Interviewer: The target is a peptidoglycan binding-like domain-containing protein from Streptomyces: MPPPPAAKDPRCPTPVPPAPLAPTLRYGDSGAEVEKLQRLLAARGVYSGKFDGKYGTRTENAVSTFQWQNDIEGDDWGVYGPATRRALEG

The starting binder is a nanobody: QVQLQESGGGLVQAGGSLRLSCAASGSPVSSLDMGWYRQAPGKQRELVAVIPGEDTWYADSVKGRFTISRDNAKNTVYLQMDSLRPEDTAVYYCNARRRRSPPINYWGQGTQVTVSS

The two are predicted to dock like this:
């Protein structure tokens, strides 16, 4: 017989929904998260393209430059992963 | 596998110009992000200019005076330095980065630039 499931204890705190996972963004992605990234990179002086929400070559180059300035490790260059997001968004 | 060789450094008077070259072998410069660092005596190393893909970026201290460019046919990256000042005196290092699979940095040996007043 399988062990009984863990008790459904009503005294356990109601689970707080997790914060939305911060997605890794890369070449070819689009949407509001990409537009937010473009605005953040422009504020750092590494992005001068349009805020079109499309992760194209200019966005990829700007992410690579930001990673270079900040000695980011743990993400591929030009990919907006968890390490780069932490450095940019804090 | 990638080797970088800098040249073009030397002594120049304030207000003068120099052009640094970074000749690459072992990979096309078009497949690498290329850049220049400098380190002045007693100071931390400073990123001066980079050319990721076809874009360029410059440190505020050199904007309007320095220009980075790429010549894919010669597999060489240049740093044109105009309106030089004594505070530009440093060893200048070429740096190349492969973005992924895996990310790798390549460094040149450095070239001395000395700007006299």
């Amino acid at each position: 017989m399988p062990p009984p499931p863990a008790a459904k204890d009503p005294r356990c705190p109601t689970p707080v929904p997790p914060a939305p996972l911060a997605p890794t963004l890369r070449y070819g992605d689009s949407g509001a998260e990409v537009e937010k990234l473009q605005r953040l990179l422009a504020a750092r002086g590494v992005y001068s393209g349009k805020f079109d929400g499309k992760y194209g070559t200019r966005t990829e180059n700007a992410v690579s430059t930001f990673q270079w300035q900040n000695d980011i490790e743990g993400d591929d260059w030009g990919v907006y992963g968890p390490a780069t997001r932490r450095a940019l968004e804090g | 596998q990638v080797q970088l060789q800098e040249s073009g450094g030397g002594l120049v008077q304030a207000g003068g110009s120099l052009r640094l070259s970074c000749a690459a072998s072992g990979s096309p410069v078009s497949s690498l992000d290329m850049g220049w660092y400098r380190q002045a005596p007693g100071k931390q190393r400073e990123l001066v200019a980079v050319i990721p893909g076809e874009d360029t970026w410059y440190a505020d201290s050199v904007k309007g005076r320095f220009t980075i460019s790429r010549d894919n046919a010669k597999n060489t990256v240049y740093l044109q330095m105009d309106s030089l000042r004594p505070e530009d005196t440093a060893v200048y290092y070429c740096n190349a980065r492969r973005r992924r699979s895996p990310p790798i940095n390549y460094w040149g040996q450095g070239t001395q630039v000395t700007v006299s007043s």

Where do they meet?

Designer: The nanobody's CDR loops and part of its framework cover a target helix bearing E60, N61 and W68, along with the target's loop residue W77. Numbering runs sequentially along each chain. All structures and outcomes here are computed predictions, untested at the bench.

Interviewer: The first trial is W57Y. In CDR2, W57 rests against target V46, T65 and Q69. Should this mutation be avoided?

Designer: Yes, predicted binding drops sharply against the parent, meaning the best design so far. No reliable pose emerges, perhaps because tyrosine covers less surface than tryptophan.

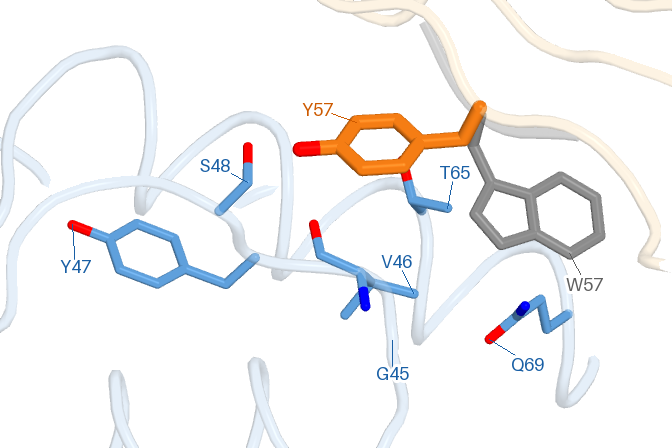
W57Y overlaid on the parent's pose near target V46, T65 and Q69, with the old side chain gray, the new orange and the target blue. The close-ups each come from a single predicted structure, whose polar contacts are dashed; some don't hold up in repeat predictions, and the text doesn't count them.

Interviewer: CDR2's G53 grazes target N61. How does binding shift, if at all, with G53Y?

Designer: It is predicted to shift downward. Tyrosine also only grazes that residue, apparently adding bulk without useful contact.

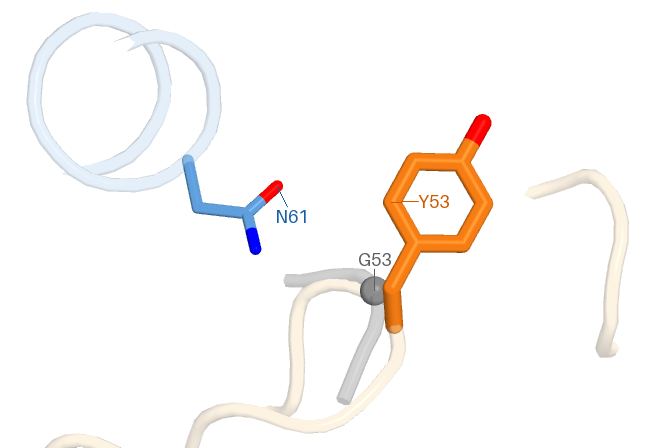
G53Y beside target N61.

Interviewer: CDR2's D55 and CDR3's N95 touch and hydrogen-bond target N61 and W68, respectively. Does D55T with N95Y gain affinity?

Designer: No, modelled affinity falls steeply, and the binder's placement becomes uncertain. Lost hydrogen bonds or crowding by tyrosine could be responsible.

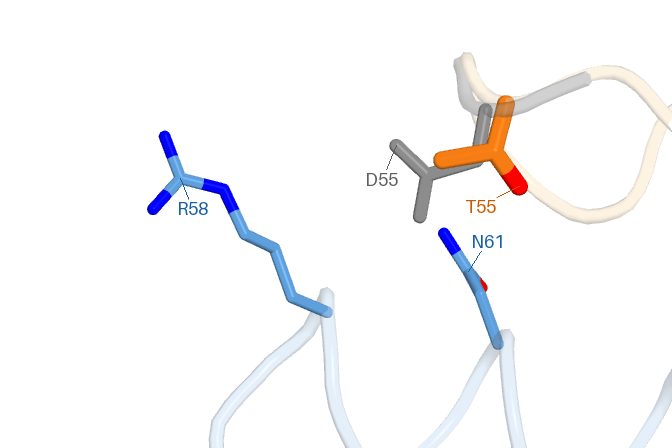
D55T near target R58 and N61.

Interviewer: CDR3's R97 lies against target W68 and W77. How do you rate R97S?

Designer: Very harmful, most likely, with no dependable pose. Serine is probably too short to span both rings.

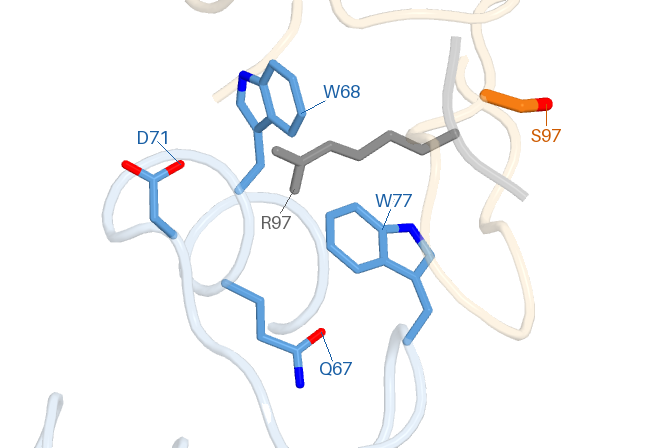
R97S near target Q67, W68, D71 and W77.

Interviewer: CDR1's G35 brushes target W68, and CDR3's R98 brushes target W77. True or false: G35F with R98V strengthens binding.

Designer: False; predicted binding is far weaker, without a convincing complex. Phenylalanine might crowd the interface, but the two effects can't be separated.

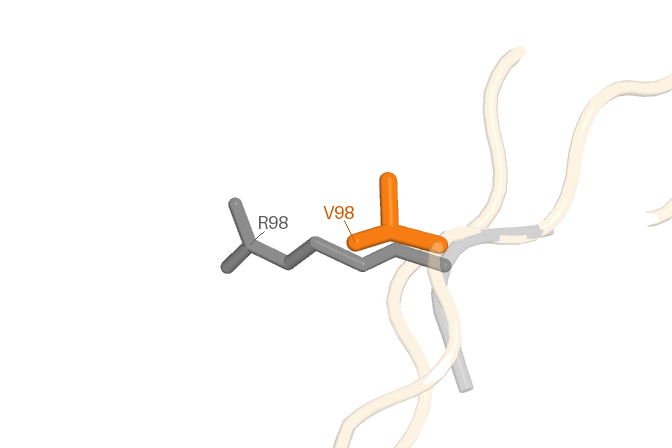
R98V overlaid on the parent's pose, with no target residue close enough to draw.

Interviewer: CDR2's P52 touches target N61 and hydrogen-bonds it through the backbone, while G53 hardly reaches it. Would P52A with G53P make binding worse or better?

Designer: Better, by prediction, so this becomes the parent. P53 takes over the backbone bond, and binder R100 and S101 pair their backbones with target W77. R100 also meets target Y27, although binder D55 loses its bond to target N61 and binder R99 leaves target W77. The loops may be settling differently, with neither mutation individually credited.

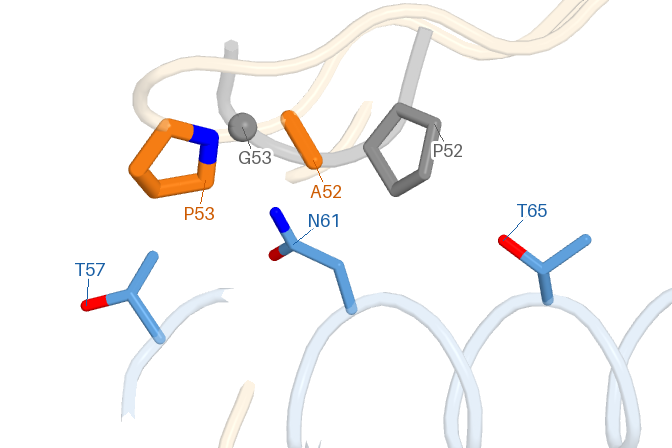
P52A and G53P near target T57, N61 and T65.

Interviewer: G35 skims target W68, while CDR3's R99 salt-bridges target E60 and hydrogen-bonds target N61. Should G35I with R99Q be avoided?

Designer: Yes, expected binding plunges, leaving no trustworthy pose. Added bulk, lost charge or both may be the cause.

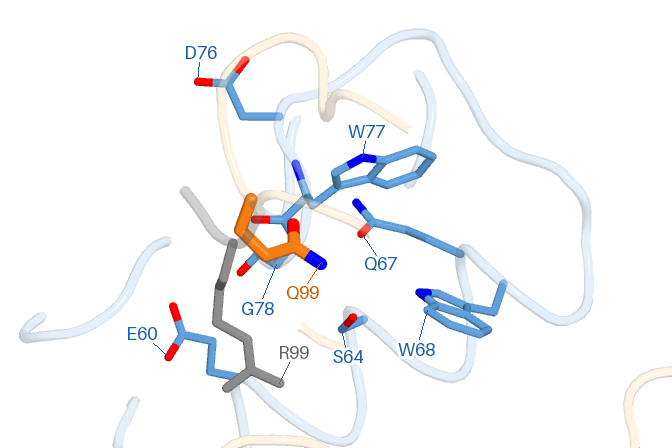
R99Q overlaid on the parent's pose near target E60, S64, W68 and W77.

Interviewer: R98 has only slight contact with target W77. How does binding shift with R98Y?

Designer: Far downward in the prediction, with no settled placement. The old side chain's marginal contact doesn't explain that.

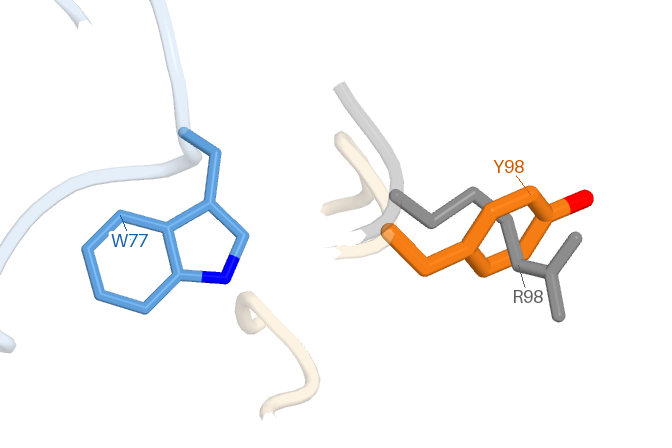
R98Y overlaid on the parent's pose beside target W77.

Interviewer: In CDR3, R100 touches target Y27, salt-bridges target E60 and pairs backbones with target W77. N105 hydrogen-bonds target E73. Does R100H with N105S gain affinity?

Designer: No, computed affinity declines. Histidine keeps the backbone pairing but loses target Y27 and trades the salt bridge for a hydrogen bond. Serine loses the bond to target E73. Either mutation could contribute.

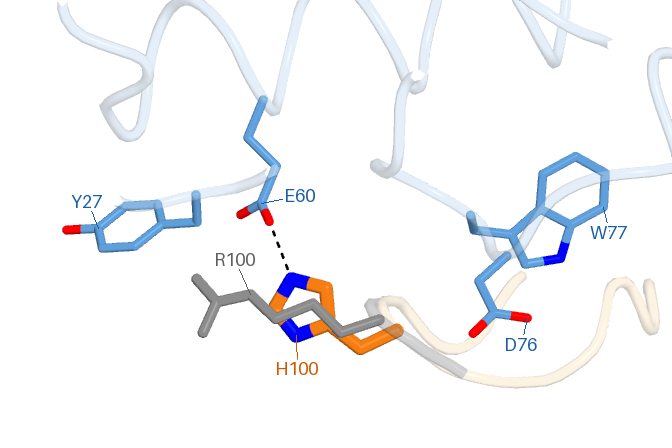
R100H near target Y27, E60, D76 and W77.

Interviewer: CDR1's M34 scarcely meets target W68, and CDR3's S101 pairs backbones with target W77. Rate M34V with S101G.

Designer: Neutral, most likely, so the parent stays. Glycine keeps the pairing, which needs no side chain. Binder P102 gains a backbone bond to target W77, possibly offsetting losses such as binder N105's bond to target E73.

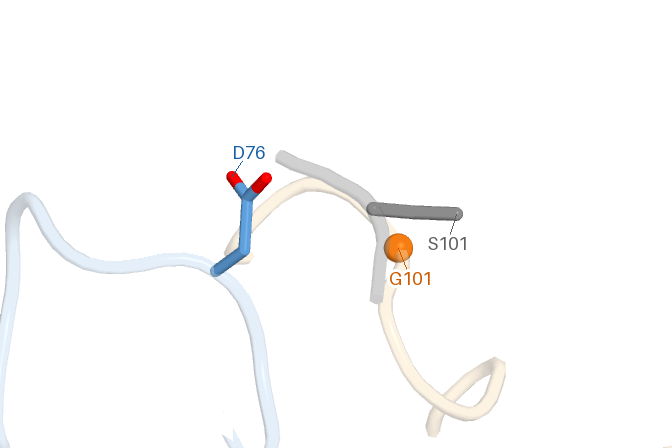
S101G beside target D76.

Interviewer: R97 still leans on target W68 and W77. True or false: R97V strengthens binding.

Designer: False; modelled binding is much weaker, and the pose is unreliable. Since polar serine and nonpolar valine both fare badly, arginine's reach or its flat, charged tip probably matters beside these rings.

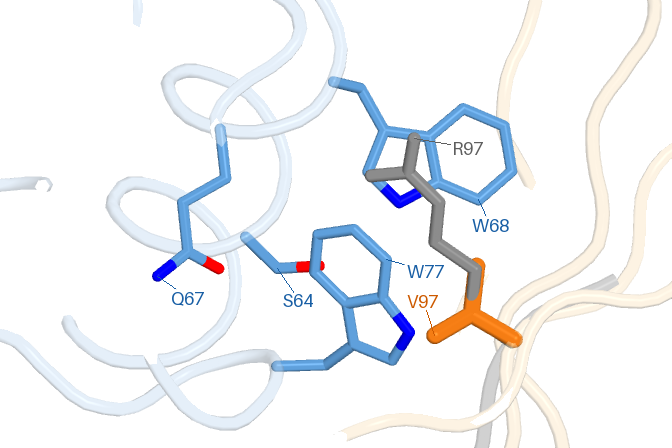
R97V overlaid on the parent's pose near target S64, Q67, W68 and W77.

Interviewer: M34 and R98 just graze target W68 and W77, respectively. Would M34I with R98Y be worse or better?

Designer: Better in the prediction, and both carry forward. Their contacts remain marginal, and binder R99 even loses its bonds to target E60 and N61, so the interface offers no explanation. R98Y alone fares far worse on the same parent, suggesting that isoleucine changes how the binder accommodates tyrosine.

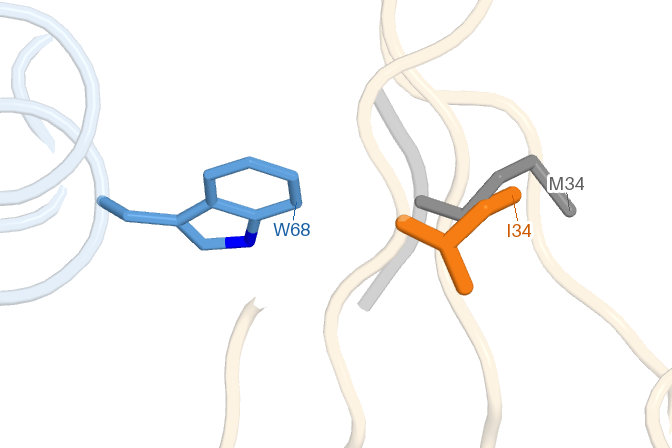
M34I near target W68.

Interviewer: N95 sits against target W68 and hydrogen-bonds it. Should N95A be avoided?

Designer: No, it boosts predicted binding and joins the parent. Alanine keeps the ring contact without the hydrogen bond. Binder D33 regains a bond to target S64 and binder R99 its salt bridge, while binder P53 loses its backbone bond. A small nonpolar group may seat the ring better.

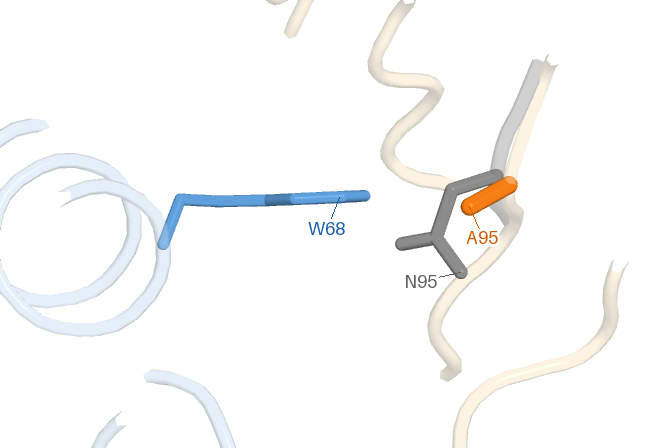
N95A beside target W68.

Interviewer: G35 lightly contacts target W68, and R100 engages target Y27, E60 and W77. How does binding shift with G35S plus R100H?

Designer: It is expected to fall sharply. Serine now presses on target W68, but binder A95 loses that contact. Histidine hydrogen-bonds target E60 while giving up the salt bridge and both other partners. New CDR2 contacts apparently can't compensate.

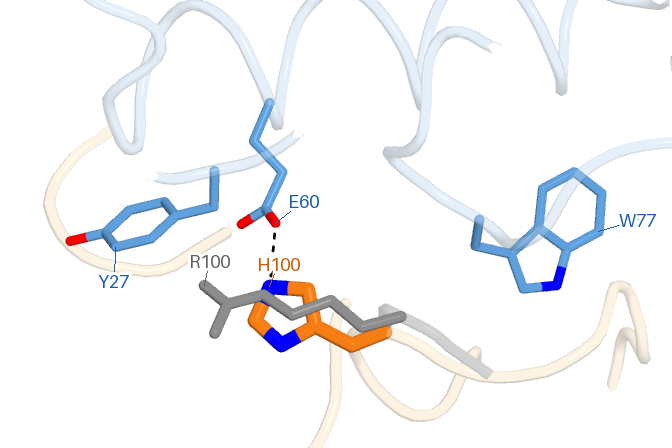
R100H near target Y27, E60 and W77.

Interviewer: CDR2's E54 rests on target T57, and R100 has those same partners. Does E54D with R100H gain affinity?

Designer: No, predicted affinity is greatly reduced. The shorter aspartate hardly reaches target T57. Histidine keeps the backbone pairing but again loses target Y27 and the salt bridge. Being shorter and mostly uncharged, it seems a poor substitute, though it never appears alone.

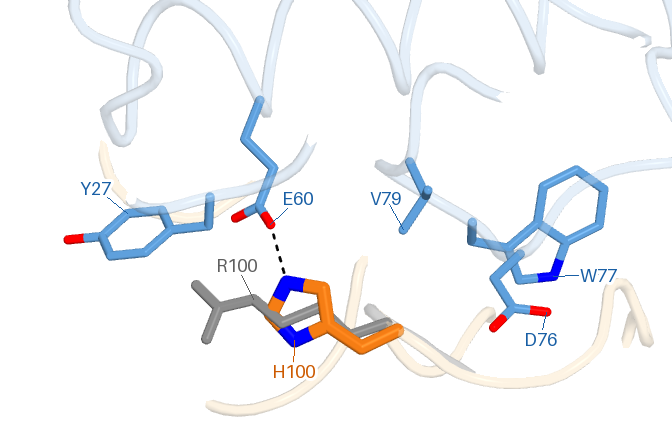
R100H near target Y27, E60, D76, W77 and V79.

Interviewer: P53 now only brushes target N61. True or false: P53G strengthens binding.

Designer: True, modelled binding improves, and the mutation is kept. Glycine itself makes little contact, but binder A52 gains a backbone bond to target N61, and binder D55 salt-bridges target R58, while binder E54 leaves target T57. Glycine may allow a loop shape that proline and tyrosine disfavor.

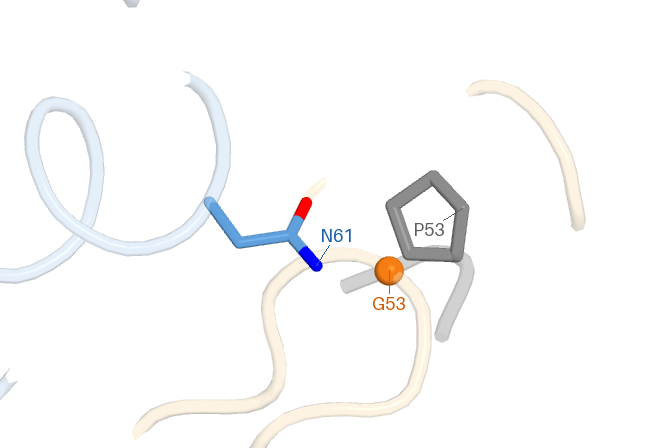
P53G beside target N61.

Interviewer: Which design is best overall?

Designer: The one carrying M34I, P52A, N95A and R98Y, predicted to be far better than the start, with a confidently modelled interface: QVQLQESGGGLVQAGGSLRLSCAASGSPVSSLDIGWYRQAPGKQRELVAVIAGEDTWYADSVKGRFTISRDNAKNTVYLQMDSLRPEDTAVYYCAARYRRSPPINYWGQGTQVTVSS

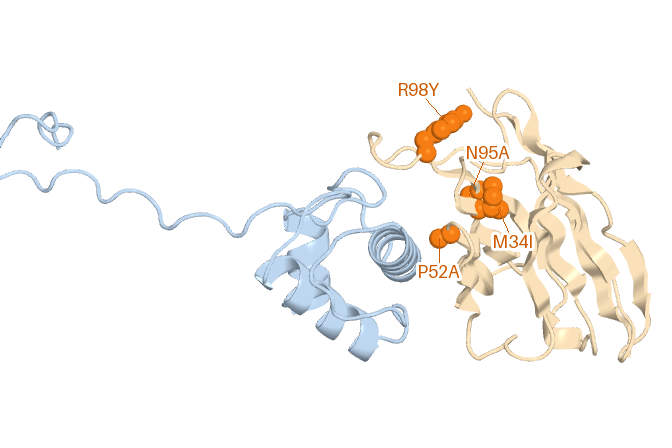
The whole final complex, with the target pale blue, the binder pale orange and side chains that differ from the start as orange spheres.

Interviewer: What does this target want from a binder?

Designer: The predictions favor surrounding target W68 with the binder's largely nonpolar Y37, L47, V50 and small A95, with R97 reaching across target W68 and W77. They favor the broad ring of binder W57 over target T65 and Q69. Binder arginines 99 and 100 suit target E60, and binder D55 suits target R58 and N61. Backbone bonds tie CDR2 to target N61 and CDR3 to target W77.

They also favor keeping glycine at binder position 53 and accompanying Y98 with I34. They disfavor shrinking W57 or R97 and, on the weaker evidence of paired mutations, enlarging G35 or putting histidine at 100.